Target: a DUF892 family protein from Paenimyroides viscosum, with the sequence MEKNNSHSELEKFFLDALQDIYYAEGKIEESLAKIKQKATSEELQEAIEDHELVTKKQILRLEKVFKLLGEEAKKKKCDAIDGILKEVDEMVKSTKDGSMTRDVAIIIGSQKVEHYEIATYGGLVQIAITLGHEKVADLLETTLDEEEETDYLLTEIAEEHVNFEAAEE

Starting nanobody binder, numbered sequentially along its chain: EVQLVESGGGLVQPGGSLRLSCAASGFDIINYAMSWVRQAPGKGLEWVSYIGGRRGSTNYADSVKGRFTISRDNSKNTLYLQMNSLRAEDTASYYCARGFGAAGIDRVWGQGTLVTVSS

In silico complex, binder last:
């Protein structure tokens, strides 16, 4: 080990990235609470409600990650998620209230958020493994798996009927 | 119609082994996370294990790590739980669920199969 301390350059990067996604999860939770009121399809409303609850659990799981690392659970502003959520809000507002086209916008916007998280957690799982943080890696992989499941569910909702119904508007 | 049916429960001695099955119909299990959750007599639900959909990643509760193995056979659309080195505290009704085993979030559950570990 090049340094005789608790933080290598990779560990410092890892901690910074965890603080970034911790901020992002909070912003995502706020966005989900708002967006669920705008969905029309019952299946989409249900998926958003369920994912809001999952996101709350993911925030608590990140706090557990910080505890296992012996670090304070600090948030670090994430410009990427702020930008994504701003664009999601704008895309949704550009559609007619109560329309299936709005549900399409919600699904696309939500999947952009999911893919940001999938990329982030995928990277963090591998870093955690490399650093020997096995329990932390397991926790982060659970979140990665949850985001992949939500992404698949949103695709199914779009393909089964929402896109077809929107096309008729 | 989406359905999960568990089987393979029974009476087994401590240290023994048992394999639970969960037959799925109405959807392909490869596309979903699938989980096992158990409920000991008079107790709440305890998550046991999940297998992730696309990547097939597995995760286990600390209480069962190294003793239980979750798996699936996509050609039979069936989820399994291999339980080895069974202990009295593993006595429970075992449920499979589509999802991560979270009551109040997951909506597709089996009816359960009883495992009793007793001398």
């Amino acid at each position: 080990m090049e340094k005789n301390n608790s933080h290598s350059e990779l560990e410092k990067f890892f901690l910074d990235a965890l603080q970034d996604i911790y901020y992002a999860e909070g912003k995502i939770e706020e966005s989900l609470a708002k967006i669920k009121q705008k969905a029309t399809s019952e299946e989409l409303q249900e998926a958003i409600e369920d994912h809001e609850l999952v996101t709350k659990k993911q925030i608590l799981r990140l706090e557990k990650v910080f505890k296992l690392l012996g670090e304070e659970a600090k948030k670090k502003k994430c410009d990427a998620i702020d930008g994504i959520l701003k664009e999601v809000d704008e895309m949704v507002k550009s559609t007619k209230d109560g329309s299936m086209t709005r549900d399409v916008a919600i699904i696309i916007g939500s999947q952009k958020v999911e893919h940001y998280e999938i990329a982030t957690y995928g990277g963090l799982v591998q870093i955690a493994i490399t650093l020997g943080h096995e329990k932390v890696a397991d926790l982060l992989e659970t979140t990665l798996d949850e985001e992949e499941e939500t992404d698949y569910l949103l695709t199914e909702i779009a393909e089964e009927h929402v896109n077809f119904e929107a096309a008729e508007e | 119609e989406v359905q999960l049916v568990e089987s393979g429960g029974g009476l087994v001695q401590p240290g023994g082994s048992l394999r639970l099955s969960c037959a799925a119909s109405g959807f392909d299990i490869i596309n979903y996370a699938m989980s096992w959750v158990r409920q000991a007599p008079g107790k709440g639900l305890e998550w046991v294990s999940y297998i992730g959909g696309r990547r097939g990643s597995t995760n286990y509760a600390d209480s069962v790590k190294g003793r239980f193995t979750i798996s699936r056979d996509n050609s039979k659309n069936t989820l399994y739980l291999q339980m080895n080195s069974l202990r009295a505290e593993d006595t429970a009704s075992y449920y499979c669920a589509r999802g991560f085993g979270a009551a109040g979030i997951d909506r597709v559950w089996g009816q359960g199969t009883l495992v009793t570990v007793s001398s």

Every structure and outcome here comes from computer prediction, with nothing measured in the laboratory.

## Trial 1

What happens when the starting binder takes Y to H at position 50 and R to G at position 54 in CDR2, plus F to Y at position 100 and R to W at position 107 in CDR3?

Result: The variant ranks far lower, and the starting design remains the current lead. The model cannot place the variant reliably, so its contacts are unknown. Originally, Y50 hydrogen-bonds to target T142 and D145, R54 grazes target Y152, F100 lies against target D145, E146 and E149, and R107 forms a salt bridge with target D50. No single substitution can be blamed.

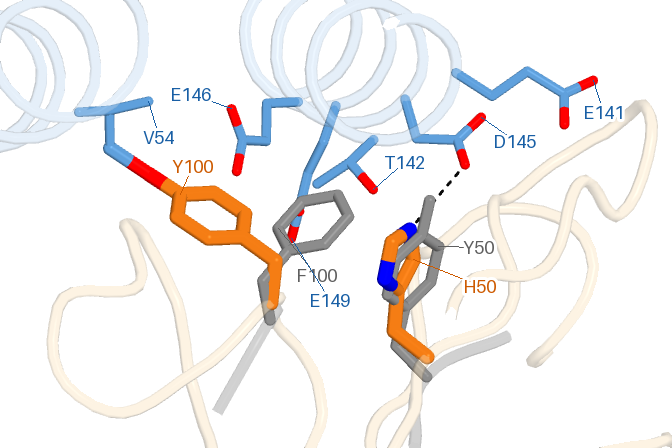
F to Y at position 100 and Y to H at position 50 near target T142, D145 and E149, with old side chains gray, new ones orange and target residues blue. Throughout, dashed lines are the polar contacts of just the one model drawn; only those that persist from model to model count as bonds in the text.

## Trial 2

What does A to G at position 33, in CDR1, do alone?

Result: It is predicted to be highly damaging and is dropped. A33 hydrogen-bonds to target E149 through its backbone, which glycine could also do, but no dependable pose emerges. Added loop flexibility is a possible cause that the contacts cannot confirm.

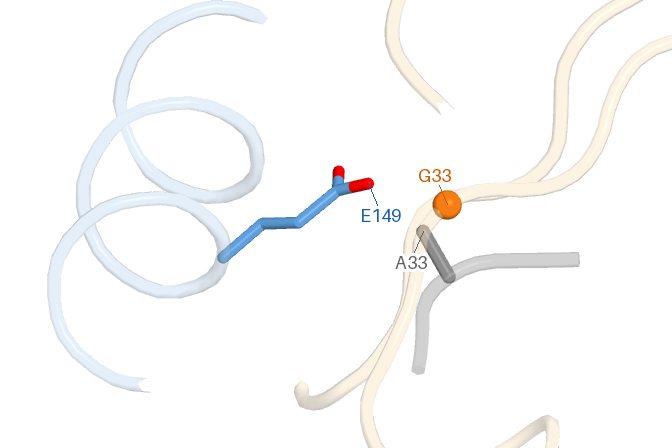
A to G at position 33 beside target E149.

## Trial 3

How does S to R at position 57, in CDR2, affect the complex?

Result: The variant is predicted to bind more tightly and becomes the current lead. S57 offers a hydrogen bond to target D145, whereas R57 forms salt bridges with D138, E141 and D145 and rests against E141. A long, positive side chain appears to suit this acidic stretch of helix. The gain comes despite lost links from binder Y50 to target T142 and from binder N59 and K65 to target D138.

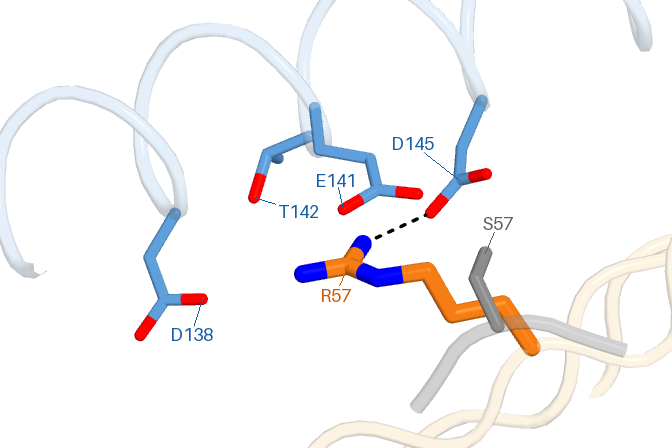
S to R at position 57 among target D138, E141, T142 and D145.

## Trial 4

What follows from R to N at position 55, also in CDR2?

Result: Predicted binding is weaker, so R55 stays. The arginine forms salt bridges with target E141, D145 and E148 and leans on L144. The shorter, neutral asparagine manages only hydrogen bonds to D145 and E148. Nearby charges regroup, with binder R57 trading target D138 for E148 and binder K65 regaining D138, but this apparently cannot replace arginine's charge and reach.

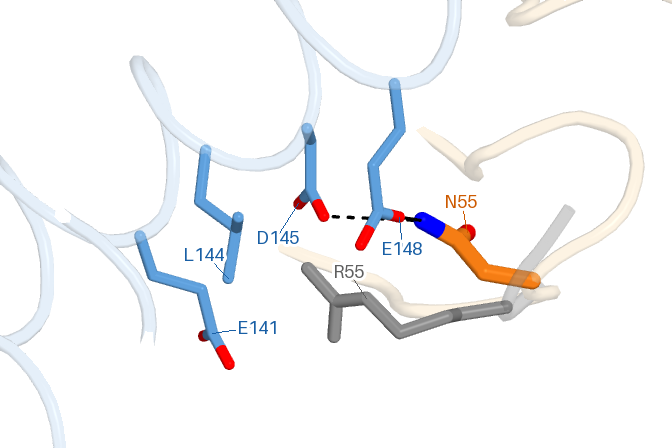
R to N at position 55 with target E141, L144, D145 and E148.

## Trial 5

How does the current lead respond to A to L at position 33, R to L at position 55, F to I at position 100 and R to D at position 107?

Result: The set is predicted to destabilize the complex severely and is discarded. With no trustworthy pose, any explanation rests on the old contacts. Leucine cannot make the salt bridges of R55, and aspartate puts a negative charge where R107 pairs with target E49 and D50. The substitutions at 33 and 100, both facing target E149, may also contribute.

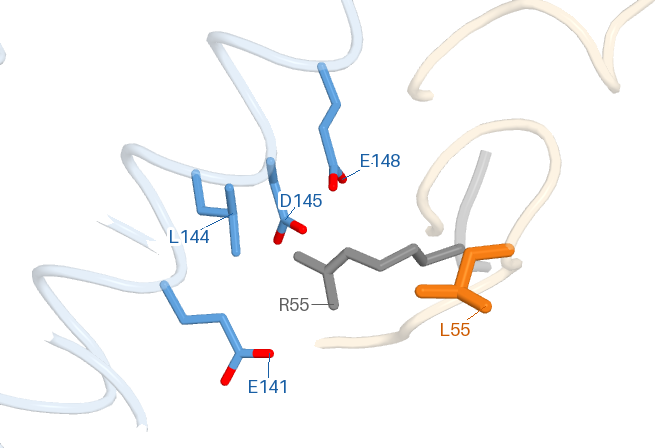
R to L at position 55, laid onto the earlier design's pose, near target E141, L144, D145 and E148.

## Trial 6

What comes of A to G at position 33 together with two CDR3 substitutions, A to S at position 102 and D to F at position 106?

Result: The combination is predicted to be advantageous, and all three enter the current lead. A102 only brushes target K57, while the hydroxyl-bearing S102 hydrogen-bonds to target R61 and E146. G33 keeps the backbone bond to target E149, and position 106 has no lasting target contact before or after. Binder F100 and A103 gain packing on target V54, and Y32 on L153, while binder Y50 loses its hold on D145.

The serine is a plausible contributor, but it is not tested alone. Since G33 fares badly in trial 2, its effect seems to depend on the surrounding sequence.

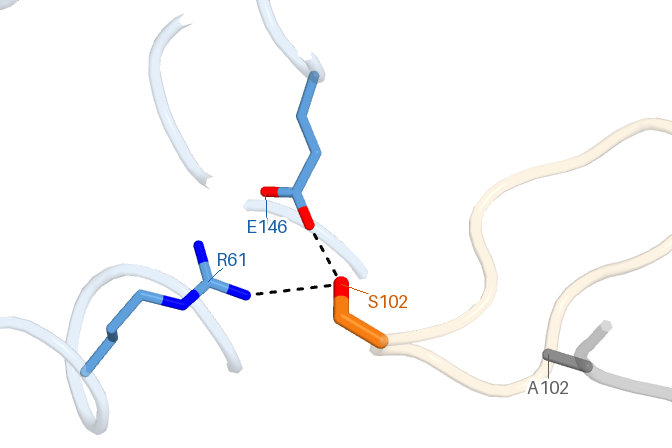
A to S at position 102 with target R61 and E146, the old binder laid onto the new pose.

## Trial 7

What is the effect of N to E at position 31 and Y to R at position 32 in CDR1, with I to L at position 105 and R to L at position 107 in CDR3?

Result: The design is predicted to bind much more weakly, leaving the current lead unchanged. E31 loses the hydrogen bond that N31 makes to target Y152. R32 adds salt bridges to target E149 and E156 but lacks the tyrosine's packing on L153. L105 keeps target D50 but loses L53, and L107 cannot form the salt bridges to target E46 and D50. New charge pairs evidently do not guarantee a gain when other contacts go.

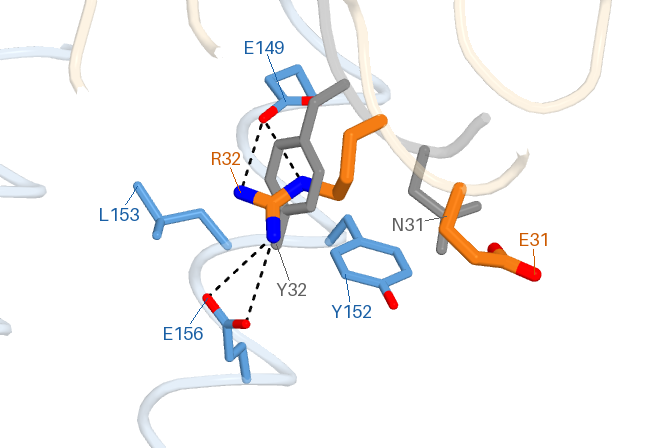
Y to R at position 32 and N to E at position 31 near target E149, Y152, L153 and E156.

## Trial 8

Does A to V at position 103, in CDR3, make a difference?

Result: It is predicted to be tolerated, with essentially no change in rank, and the current lead keeps A103. Alanine touches target V54, and the larger valine also reaches K57. There seems to be room for a branched side chain, though filling it brings no clear benefit here.

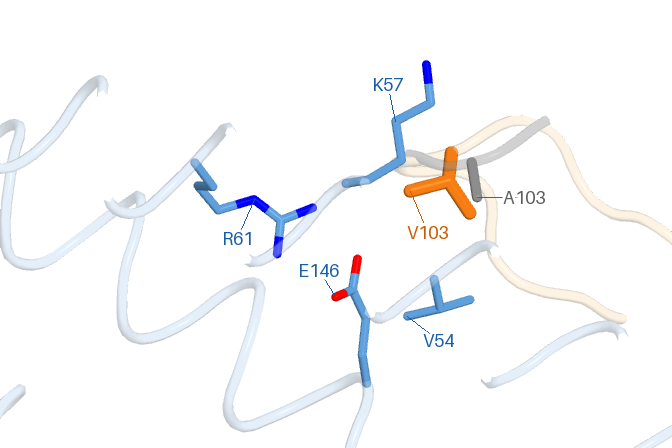
A to V at position 103 near target V54 and K57.

## Trial 9

What about F to W at position 100?

Result: The variant ranks about level with the current lead, which keeps F100. Both rings pack against target V54 and E146. Tryptophan gives up E149 and picks up D50 and L153, suggesting an even trade at a site that accepts either aromatic ring.

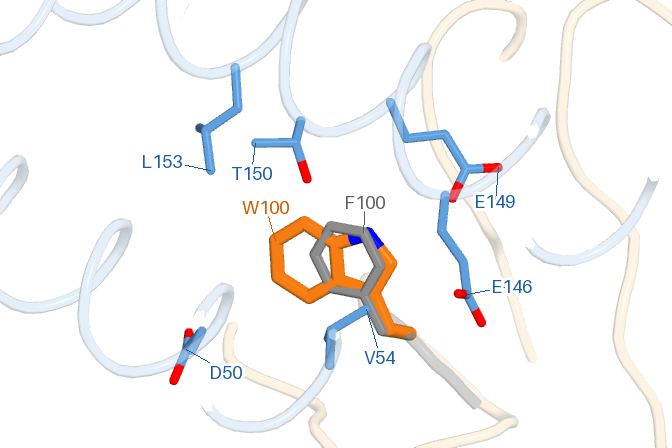
F to W at position 100 among target D50, V54, E146, E149 and L153.

## Trial 10

How do N to T at position 31, G to K at position 52 and S to T at position 102 fare together?

Result: They are predicted to destabilize the complex and are not kept. T31 still touches target Y152, but without the hydrogen bond. K52 rests against target D145, which the glycine only skims, yet forms no salt bridge. T102 keeps the bond to target E146 and touches T142, but loses R61. Binder R57 also loses its salt bridge to target D138. These polar losses may add up, though their shares are unknown.

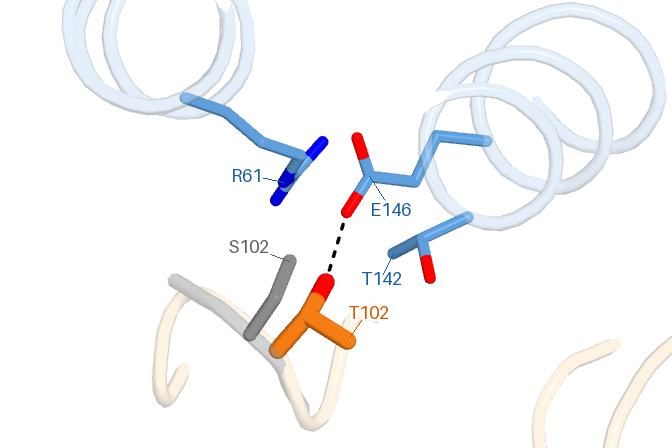
S to T at position 102 with target R61, T142 and E146.

## Trial 11

What does R to Y at position 98, at the base of CDR3, do?

Result: The design ranks far lower, and R98 stays. The arginine makes only glancing contact with target L153 and E156, and the tyrosine only with L153. Elsewhere, binder A103 reaches target K57, while R57 loses a hydrogen bond to the target D138 backbone and I105 leaves target D50. These modest shifts do not readily explain so large a drop.

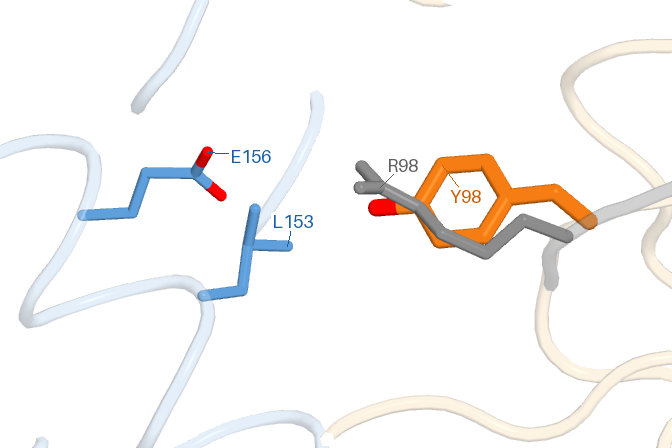
R to Y at position 98 near target L153 and E156.

## Trial 12

And R to I at position 98?

Result: This too is predicted to be highly damaging and is set aside. I98 has no persistent target contact. The bond from binder R57 to the target D138 backbone again disappears, and binder R107 loses target E46. Since aromatic and aliphatic replacements both fare poorly, R98 may support the shape of CDR3 or supply useful positive charge near an acidic surface.

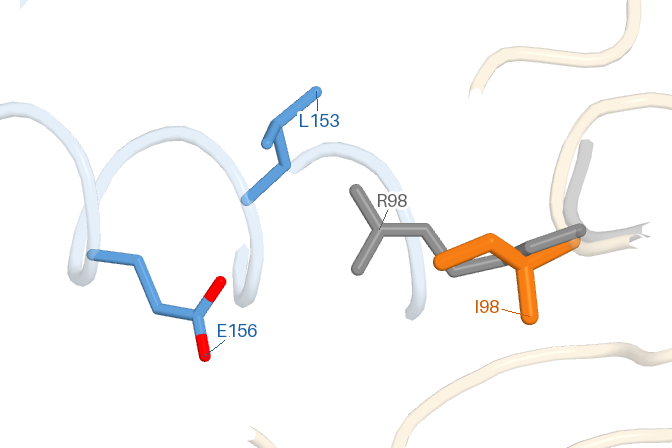
R to I at position 98 near target L153 and E156.

## Trial 13

What happens with N to A at position 31, Y to L at position 50, G to R at position 99 and R to K at position 107?

Result: Binding is predicted to be far weaker, and the current lead stands. The variant has no reliable placement on the target. Alanine cannot make the side-chain hydrogen bond of N31 to target Y152, while lysine retains the charge that R107 presents to target E46 and D50. Y50 and G99 only brush target E149, but their replacements could disturb the binder's own structure. The cause remains unresolved.

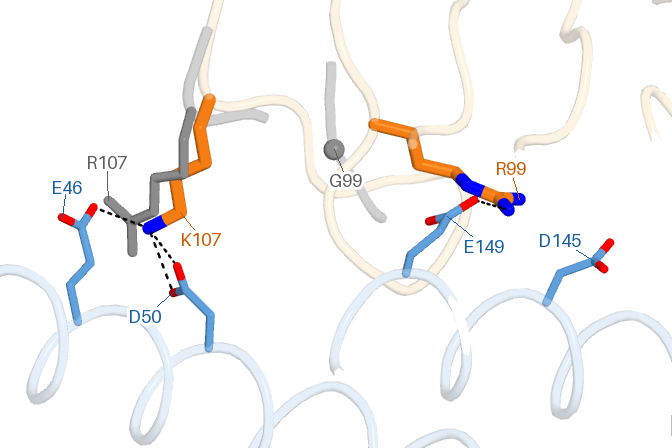
R to K at position 107 and G to R at position 99 with target E46, D50, D145 and E149.

## Trial 14

What is the effect of A to G at position 103?

Result: It is predicted to destabilize the complex greatly, so A103 stays. Glycine gains a backbone hydrogen bond to target K57 but loses the packing on V54. Binder F100 also moves from target E146 and E149 toward D50, H51 and T150. Given that valine is tolerated, a small nonpolar side chain here may help hold the loop in position.

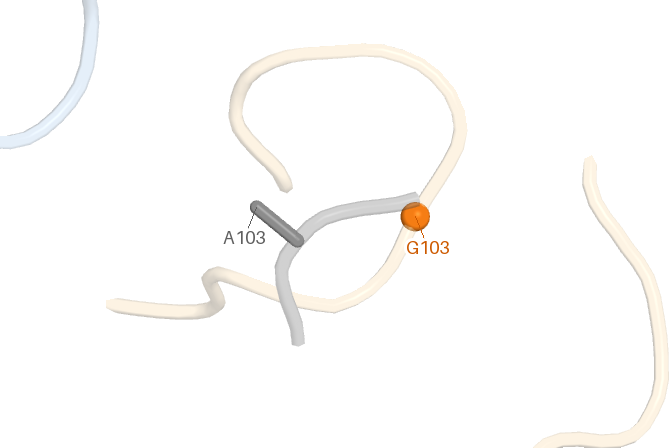
A to G at position 103, with the old binder laid onto the new pose and no target residue close enough to be drawn.

## Trial 15

How does the binder fare with Y to N at position 32, G to H at position 99, I to R at position 105 and R to H at position 107?

Result: It ranks lower, and none of these is carried forward. N32 scarcely reaches target Y152, losing the tyrosine's hold on L153 and E156, and H99 makes no stable contact. R105 swaps packing on target D50 and L53 for salt bridges to E46 and E49. H107 hydrogen-bonds to target E46 in place of the arginine's salt bridges. The pose shifts, separating binder G33 from target E149 and F100 from V54 and E146. The new polar contacts apparently do not make up for this.

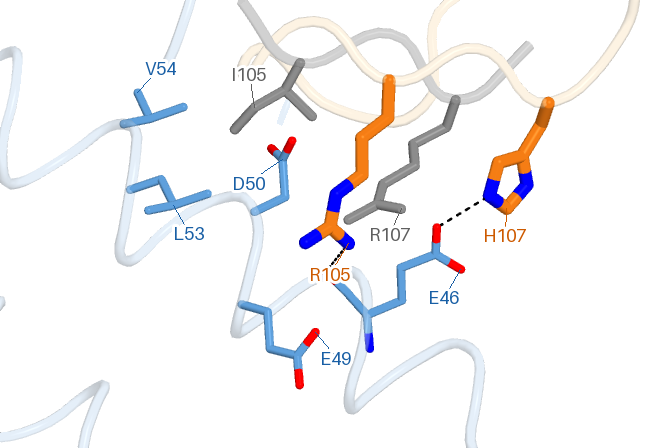
I to R at position 105 and R to H at position 107 near target E46, E49, D50 and L53.

## Trial 16

What follows from I to S at position 30, M to I at position 34, G to A at position 101 and A to V at position 103?

Result: The variant is predicted to bind more tightly and becomes the current lead with all four substitutions. Positions 30, 34 and 101 make no steady contact with the target in either form. V103 packs on target V54 and adds K57, just as in trial 8, where it is neutral alone. The gain therefore seems to need at least one of the other substitutions, perhaps through loop shape or stiffness, but the contacts do not explain it.

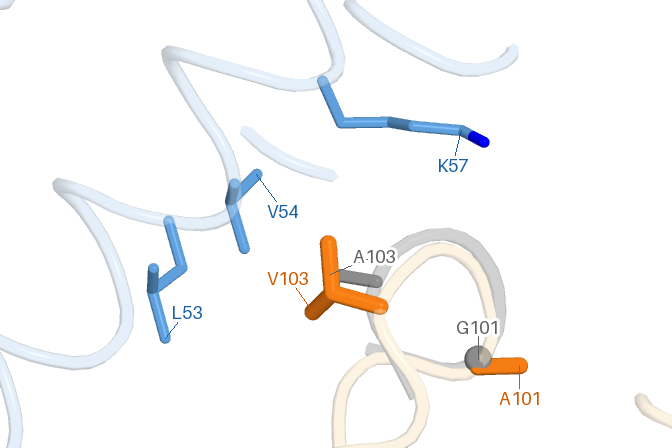
A to V at position 103 and G to A at position 101 near target L53, V54 and K57.

## Trial 17

What comes of Y to V at position 32, R to Q at position 54, V to L at position 103 and R to E at position 107?

Result: The set ranks far lower and is not adopted. V32 keeps target Y152 but loses L153 and E156. Q54 settles against target E148, which R54 only grazes, and L103 extends its packing to target L53, which binder I105 loses. E107 gives up the salt bridge to target D50 and brings a like charge toward that acidic patch. The losses at 32 and 107 are plausible causes, though neither is isolated.

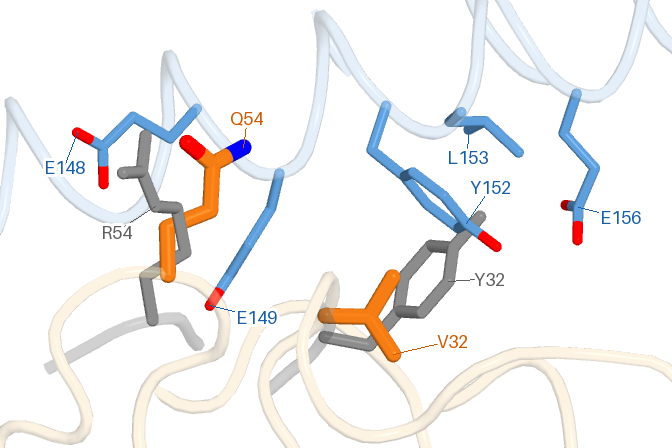
Y to V at position 32 and R to Q at position 54 near target E148, Y152, L153 and E156.

## The best design

The design from trial 16 is the best overall, ranking far higher than the start with a confidently predicted interface. It carries S30, G33, I34, R57, A101, S102, V103 and F106.

Final sequence: EVQLVESGGGLVQPGGSLRLSCAASGFDISNYGISWVRQAPGKGLEWVSYIGGRRGRTNYADSVKGRFTISRDNSKNTLYLQMNSLRAEDTASYYCARGFASVGIFRVWGQGTLVTVSS

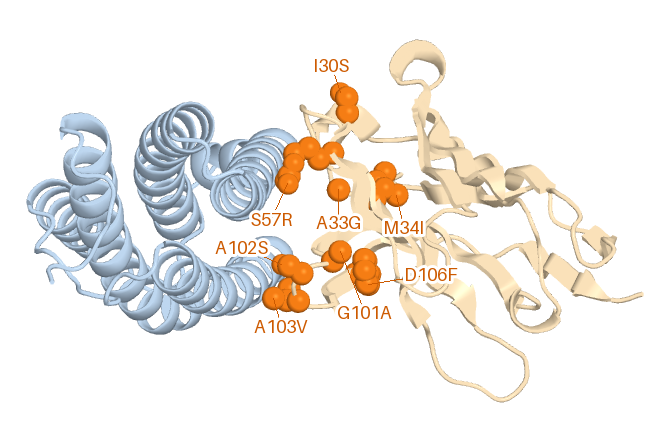
The whole final complex, with the target pale blue, the binder pale orange and side chains that differ from the start as orange spheres.

## What this target wants from a binder

The predictions favor long, positive side chains against the target's acidic helices. The clearest evidence is for binder R55 and R57, which together engage target E141, D145 and E148. R107 pairs with target D50, and every variant replacing it ranks lower, though always alongside other substitutions. R98 is favored despite little direct contact.

Between the acidic patches, the predictions favor aromatic and nonpolar packing: binder Y32 on target Y152 and L153, F or W at 100 against target V54 and E146, A or V at 103 on V54, and I105 on target L53. Hydrogen bonds complete the modelled interface, from binder Y32 to target E156, S102 to E146, and Y50 and the G33 and G53 backbones to E149.

The predictions argue against asparagine at 55, tyrosine or isoleucine at 98, and glycine at 103. Less directly, they discourage acidic residues at 107 and giving up packing at 32 or 105 for new salt bridges. Glycine at 33 calls for caution, since it ranks far lower alone in the starting design yet is part of the best one.